# Minibinder variants against a DUF1413 domain-containing protein

The target was a DUF1413 domain-containing protein from Bacillota.

Target sequence: MKVNVDTSLNDLFNIATTTLQDVDQGEEFIVKDLFRGVEWKRIAKGNRTKLGSMFFAFANGEGNELIQPLGKTPQNQQIYKKL

Starting minibinder: QEPKFLIFNYEAISKDGTEEVYFAVMLNKKTSKLYLFGEDNGVAPVMKTKEKDKEAVRKVIEENMPLILKVYKEVFGKDLSGWNITYLDEEEVQ

In silico complex, binder last:
């Protein structure tokens, strides 16, 4: 699916969780890493924020056996580990 | 199933209308903690509240917006005081 400014939040979340299937056990990442570098800049600013909060909630809820929140980057971005 | 997280989304527009910033405030209902989210997936704790009802939680957030914007400046480096803060929508998450 092509990521652009019009890509819905629901589609963005599905892209992220689909990409997460290909992340190896023990790998550490931030949500931005689940997108190609050019893709991240295309996402509407409001949806980048919403995606971050949704993914954090997922990691602490339904996804708690799939990924684990760790510390933060120096830029205060939440780091996750694939379980 | 009852949602475990409430997320409130906001848009901040500069006084001259030339800049906009988006942030979210999330309640973890289990821990009663409110978290602030920025545009590049930055996250910071803000405060606690015993409120669990969506409308009551939004009221707490908006009554404490000066604190939230202080945390935004301290953690994300941008001063949003005096900007026009507009509620956009909310999410309920398991």
């Amino acid at each position: 699916m092509k990521v652009n400014v019009d890509t819905s939040l629901n589609d963005l979340f599905n892209i992220a969780t689909t990409t997460l299937q290909d992340v190896d056990q023990g790998e550490e990442f931030i949500v931005k890493d689940l997108f190609r570098g050019v893709e991240w800049k295309r996402i509407a600013k409001g949806n980048r924020t919403k995606l971050g909060s949704m993914f954090f909630a997922f990691a602490n809820g339904e996804g708690n056996e799939l990924i684990q929140p760790l510390g933060k980057t120096p830029q205060n971005q939440q780091i996750y580990k694939k379980l | 199933q009852e949602p475990k997280f409430l997320i409130f989304n906001y848009e901040a527009i500069s006084k001259d209308g030339t800049e906009e910033v988006y942030f979210a405030v999330m309640l973890n209902k289990k821990t009663s903690k409110l978290y602030l989210f920025g545009e590049d997936n930055g996250v910071a704790p803000v405060m606690k509240t015993k409120e669990k009802d969506k409308e009551a939680v939004r009221k707490v957030i908006e009554e404490n917006m000066p604190l939230i914007l202080k945390v935004y400046k301290e953690v994300f480096g941008k001063d949003l005081s005096g900007w026009n803060i507009t509620y956009l929508d909310e999410e309920e998450v398991q």

All structures and binding effects described here were computed, and none were measured.

## The first and fourth strands

Step 1 changed F to W at position 5, in the binder's first strand, where the phenylalanine rested on target A57 and N60. The edit was predicted to be tolerated, and the starting design remained the current lead. The tryptophan also reached target F56 and hydrogen-bonded to the backbone of A57. Contacts elsewhere were both gained and lost, which may have cancelled any benefit.

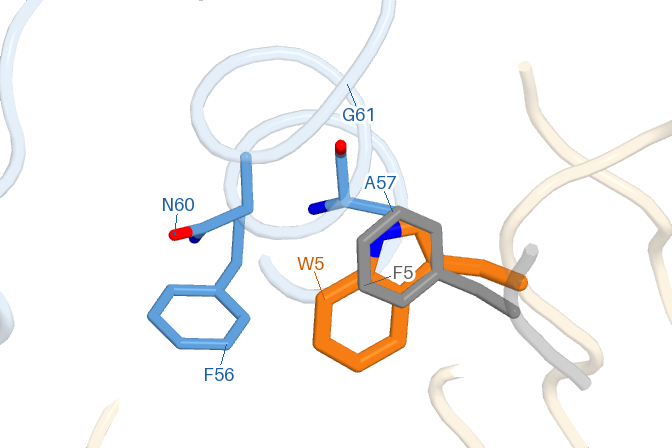
F to W at position 5, with the old side chain in gray, the new one in orange, and target F56, A57, N60 and G61 in blue. Dashes in these pictures mark polar contacts in a single prediction; the discussion ignores those that don't recur across predictions.

Step 2 changed V to L at position 43, in the fourth strand. The valine lay against target K72 and Q78, and its backbone hydrogen-bonded to K72 and N76. The variant scored level with the current lead and was not kept. Leucine preserved these contacts and reached target F56, but binder V75 lost its hydrogen bond to target N76.

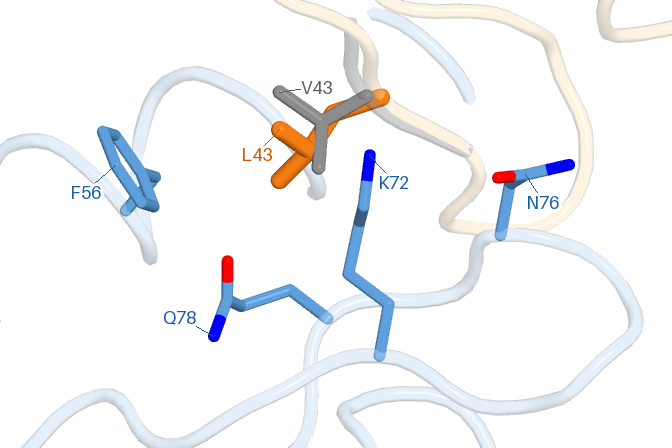
V to L at position 43, beside target F56, K72, N76 and Q78.

Step 3 replaced the same valine, V to N at position 43. This too was predicted to be tolerated and was set aside. Asparagine traded the packing for hydrogen bonds to target K72 and Q78. The backbone bonds persisted with all three residues, so they may matter more than the side chain.

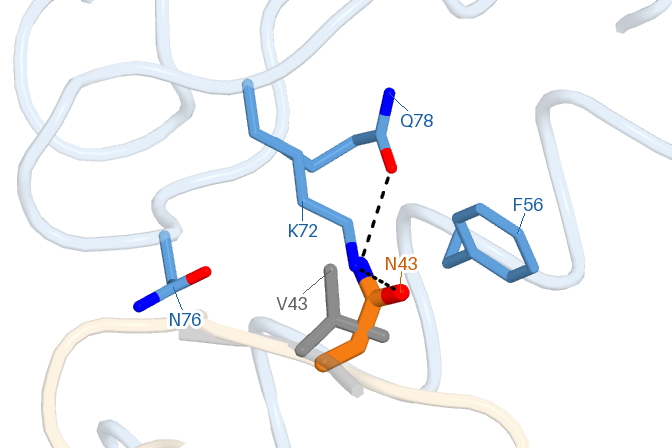
V to N at position 43, beside target F56, K72, N76 and Q78.

## The sheet against the target helix

Step 4 changed F to L at position 37, in the third strand, where the ring covered target G52, S53 and F56. The variant was predicted to bind worse and was dropped. It could not be placed reliably on the target. Glycine leaves a helix surface exposed, and a broad ring probably fills the space over G52 better than leucine.

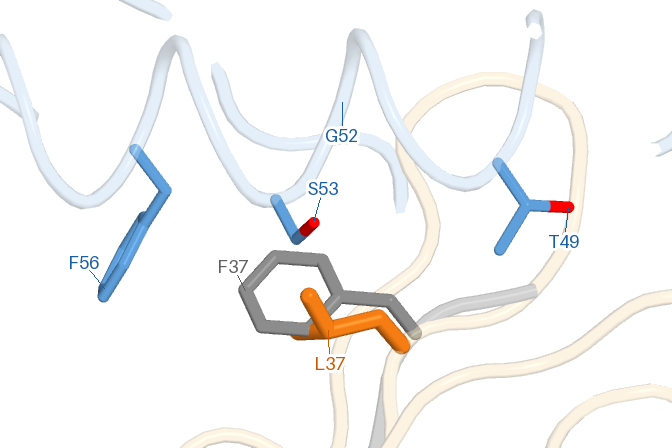
F to L at position 37, overlaid on the earlier design's pose, with target T49, G52, S53 and F56.

Step 5 returned to the ring on target A57 and N60, with F to L at position 5. It scored below the current lead. No dependable binding geometry emerged, but since tryptophan was tolerated, this site seemed to prefer an aromatic surface.

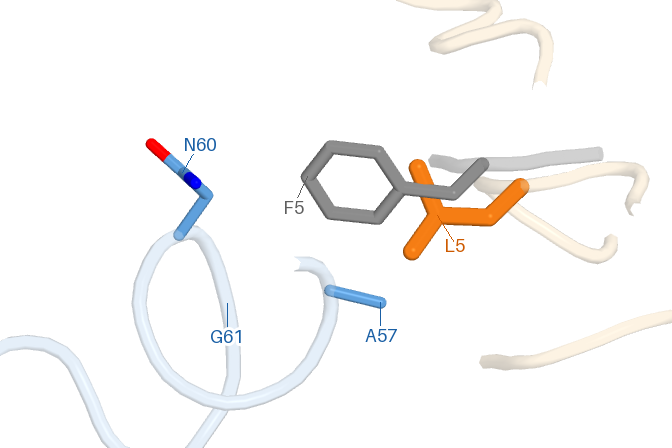
F to L at position 5, near target A57, N60 and G61.

Step 6 changed N to K at position 9, a first-strand residue that leaned on target K50. The edit was predicted to be severely damaging. The modelled arrangement was uncertain, though repulsion between the new lysine and K50 is a plausible cause.

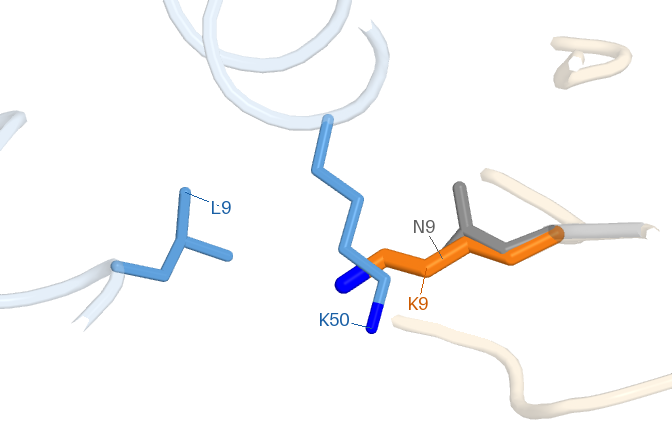
N to K at position 9, overlaid on the earlier design's pose, with target L9 and K50.

Step 7 changed F to R at position 5, again over target A57 and N60. The variant scored far below the current lead and had no well-defined placement. Arginine removed the ring, as leucine had, and probably added the cost of partly burying a charge.

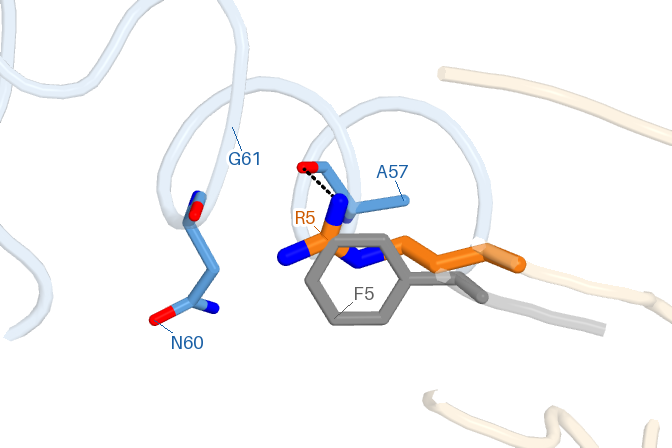
F to R at position 5, near target A57, N60 and G61.

Step 8 changed E to W at position 20, in the second strand, whose backbone hydrogen-bonded to target K45. Predicted binding was about the same, so the glutamate stayed. Tryptophan kept the bond, as might be expected of a main-chain interaction.

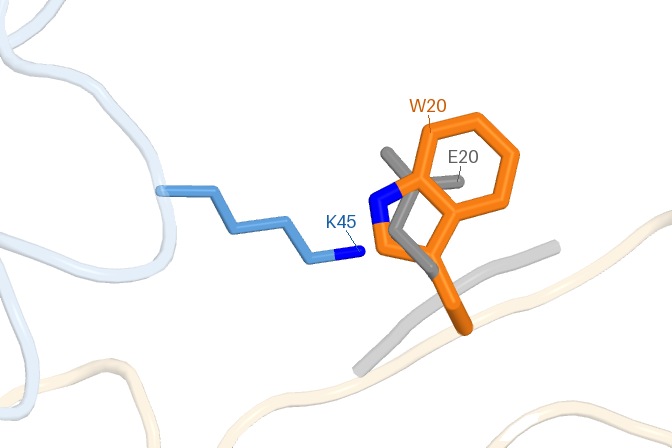
E to W at position 20, beside target K45.

## A binder loop and helix

Step 9 changed D to T at position 53, a binder loop residue with no persistent target contact. It scored level with the current lead and was not retained. Threonine did not engage the target either, which probably explains the result.

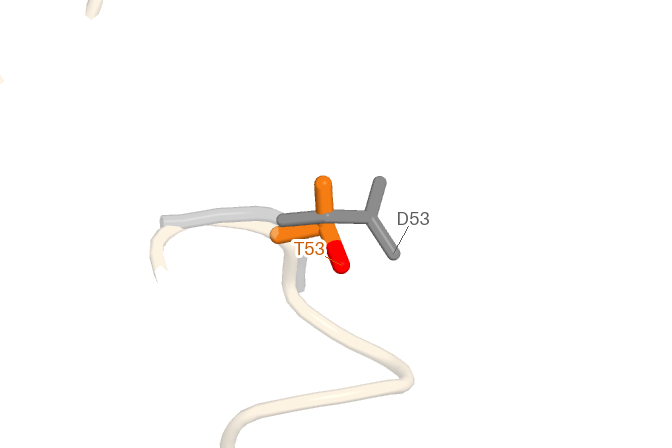
D to T at position 53, with no target residue close enough to draw.

Step 10 changed V to N at position 75, in the binder's helix. The valine touched target N76 and hydrogen-bonded to it through the binder backbone. The edit was predicted to be tolerated but was not carried forward. Asparagine kept the bond and lost the packing, suggesting that the packing contributed little.

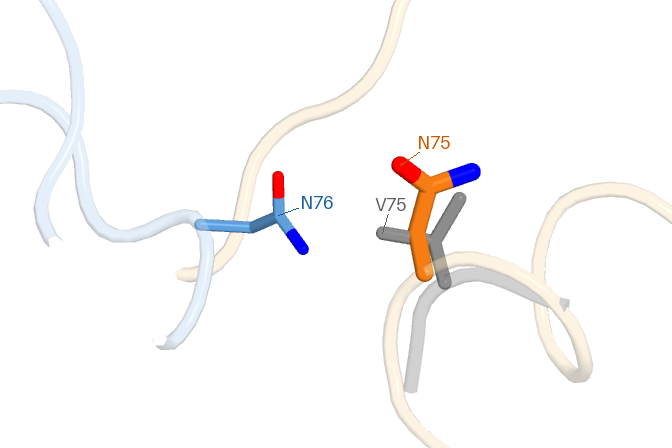
V to N at position 75, beside target N76.

Step 11 changed V to I at position 71, in the same helix but without lasting contact with the target. Predicted binding was essentially unchanged, and the current lead stood. The larger isoleucine also formed no stable contact.

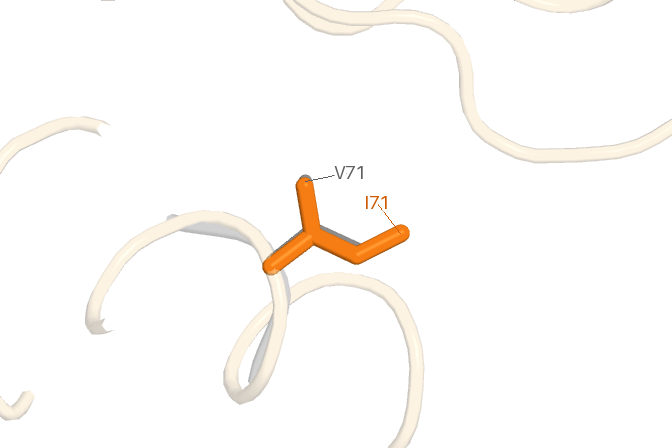
V to I at position 71, with no target residue near enough to show.

## The fifth strand

Step 12 changed E to I at position 91, where the glutamate only grazed target L9. The edit was predicted to be advantageous, and this variant became the current lead. Isoleucine settled against target K50 and M54, likely giving the methionine and the lysine's hydrocarbon stem a suitable nonpolar partner.

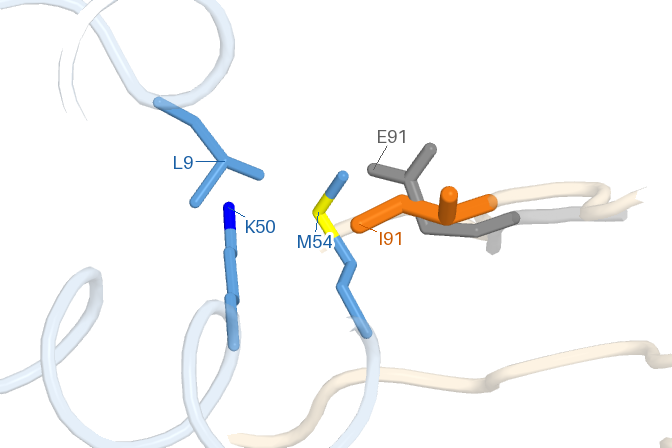
E to I at position 91, with target L9, K50 and M54.

Step 13 changed D to Y at position 89, whose aspartate formed a salt bridge with target K50. The variant was predicted to bind far worse than the current lead. It could not be positioned with confidence, but losing the charge pair is a likely cause, perhaps compounded by tyrosine's bulk.

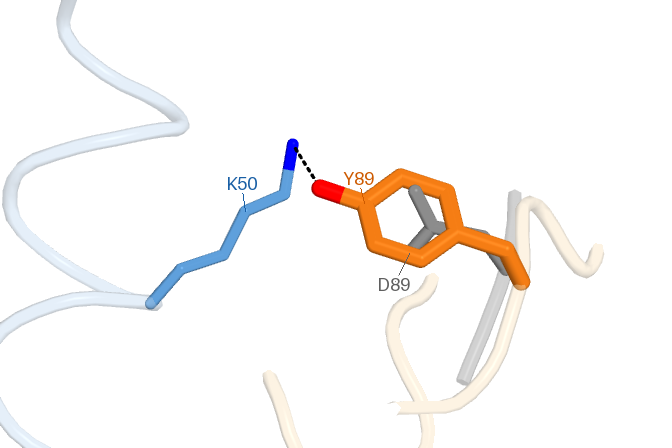
D to Y at position 89, beside target K50.

## The second and fourth strands

Step 14 changed M to W at position 26, in the second strand, where methionine contacted target F56 and A57. It scored below the current lead and was dropped. Tryptophan kept those contacts, reached target S53 and hydrogen-bonded to its backbone, so the contacts alone do not explain the loss. The large ring may have crowded the site.

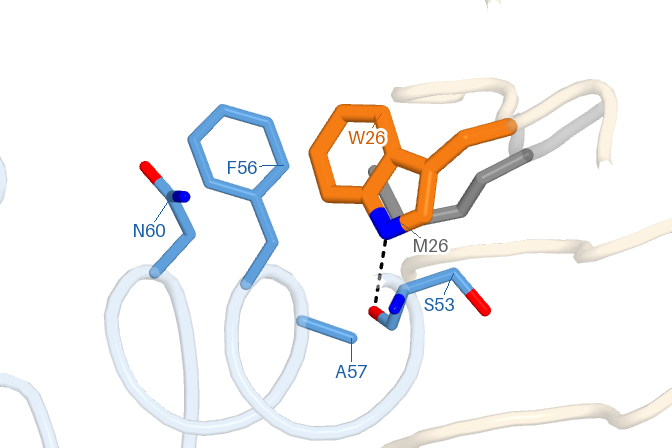
M to W at position 26, with target S53, F56, A57 and N60.

Step 15 replaced the same methionine, M to L at position 26. The variant scored far above the current lead and took its place, carrying I91 along. Leucine nestled against target S53, F56 and A57. Tryptophan had touched the same residues, so the gain probably came from fit: leucine is more compact than tryptophan and less flexible than methionine.

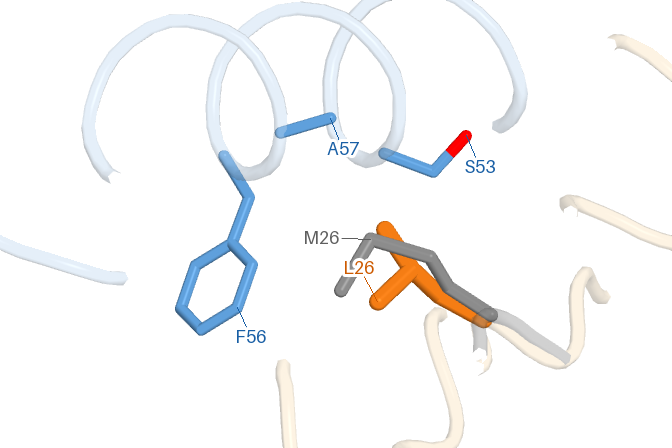
M to L at position 26, with target S53, F56 and A57.

Step 16 changed Y to F at position 22, also in the second strand. The tyrosine lay over target K45 and G46, and its backbone hydrogen-bonded to T49. The edit was predicted to be tolerated and was not kept. Phenylalanine retained the packing without the bond, implying that neither that bond nor the hydroxyl was essential.

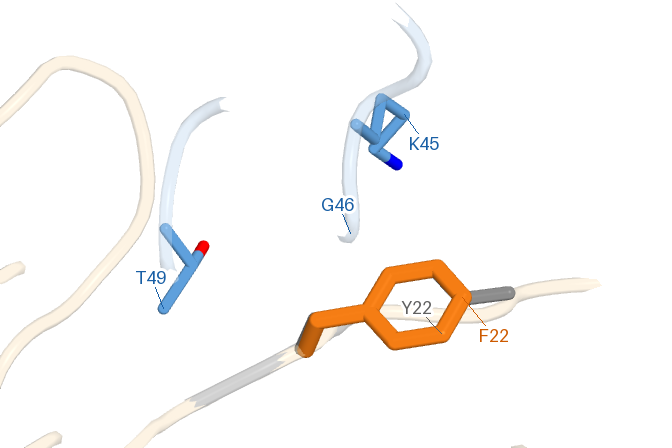
Y to F at position 22, with target K45, G46 and T49.

Step 17 changed N to G at position 41, in the fourth strand, where asparagine touched target W40 and hydrogen-bonded to the backbone of R48. The variant was predicted to bind better and became the current lead. Glycine only brushed target R48, T49, G52 and Q77, and binder Y22 lost its bond to T49, so the contacts do not account for the gain. Glycine may have eased crowding or backbone strain beside the adjoining loop.

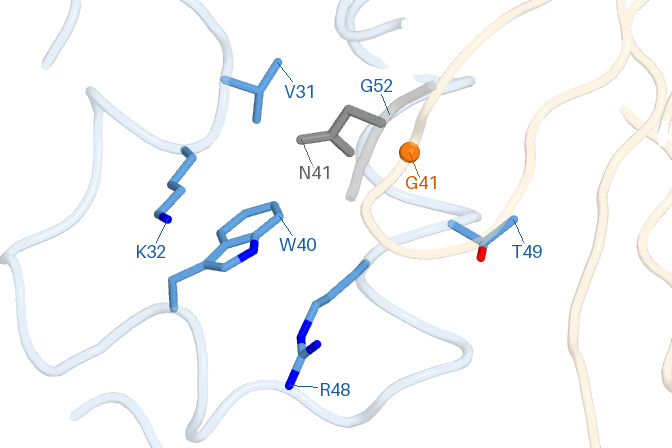
N to G at position 41, with target V31, K32, W40, R48, T49 and G52.

## The whole interface

The best design overall combined E to I at position 91, M to L at position 26 and N to G at position 41. It was predicted to bind far better than the start, with a confidently modelled interface.

Final minibinder: QEPKFLIFNYEAISKDGTEEVYFAVLLNKKTSKLYLFGEDGGVAPVMKTKEKDKEAVRKVIEENMPLILKVYKEVFGKDLSGWNITYLDEIEVQ

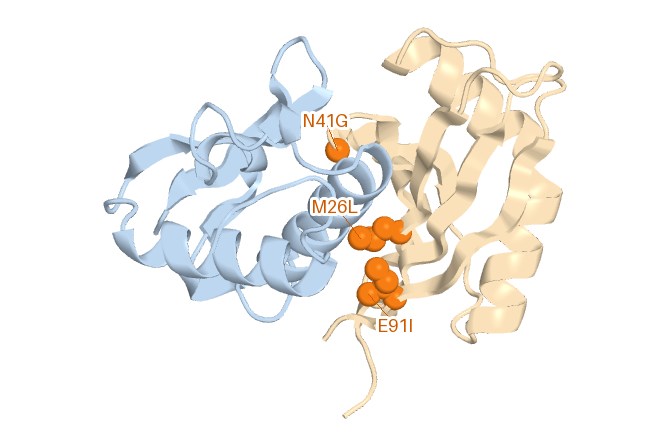
The final complex, with the target in pale blue, the binder in pale orange, and side chains that differ from the start as orange spheres.

The predictions favor a nonpolar sheet face against the target helix from G52 to N60. On the binder, that means aromatic rings at positions 5 and 37, a compact leucine at 26, and isoleucine at 91 against target M54, with binder I7, Y35 and V93 completing the patch. Near target K50 they favor aspartate at 89 and neutral asparagine at 9, and at position 41 they prefer glycine.

Binder E39 and D40 formed modelled salt bridges with target K45 and R48, respectively, although neither was varied. Binder positions 20, 43 and 75 bonded through their backbones and accepted the side chains tried. The predictions argue against leucine at 5 or 37, tryptophan at 26 and, most strongly, a positive charge at 5 or 9 or tyrosine in place of the aspartate at 89.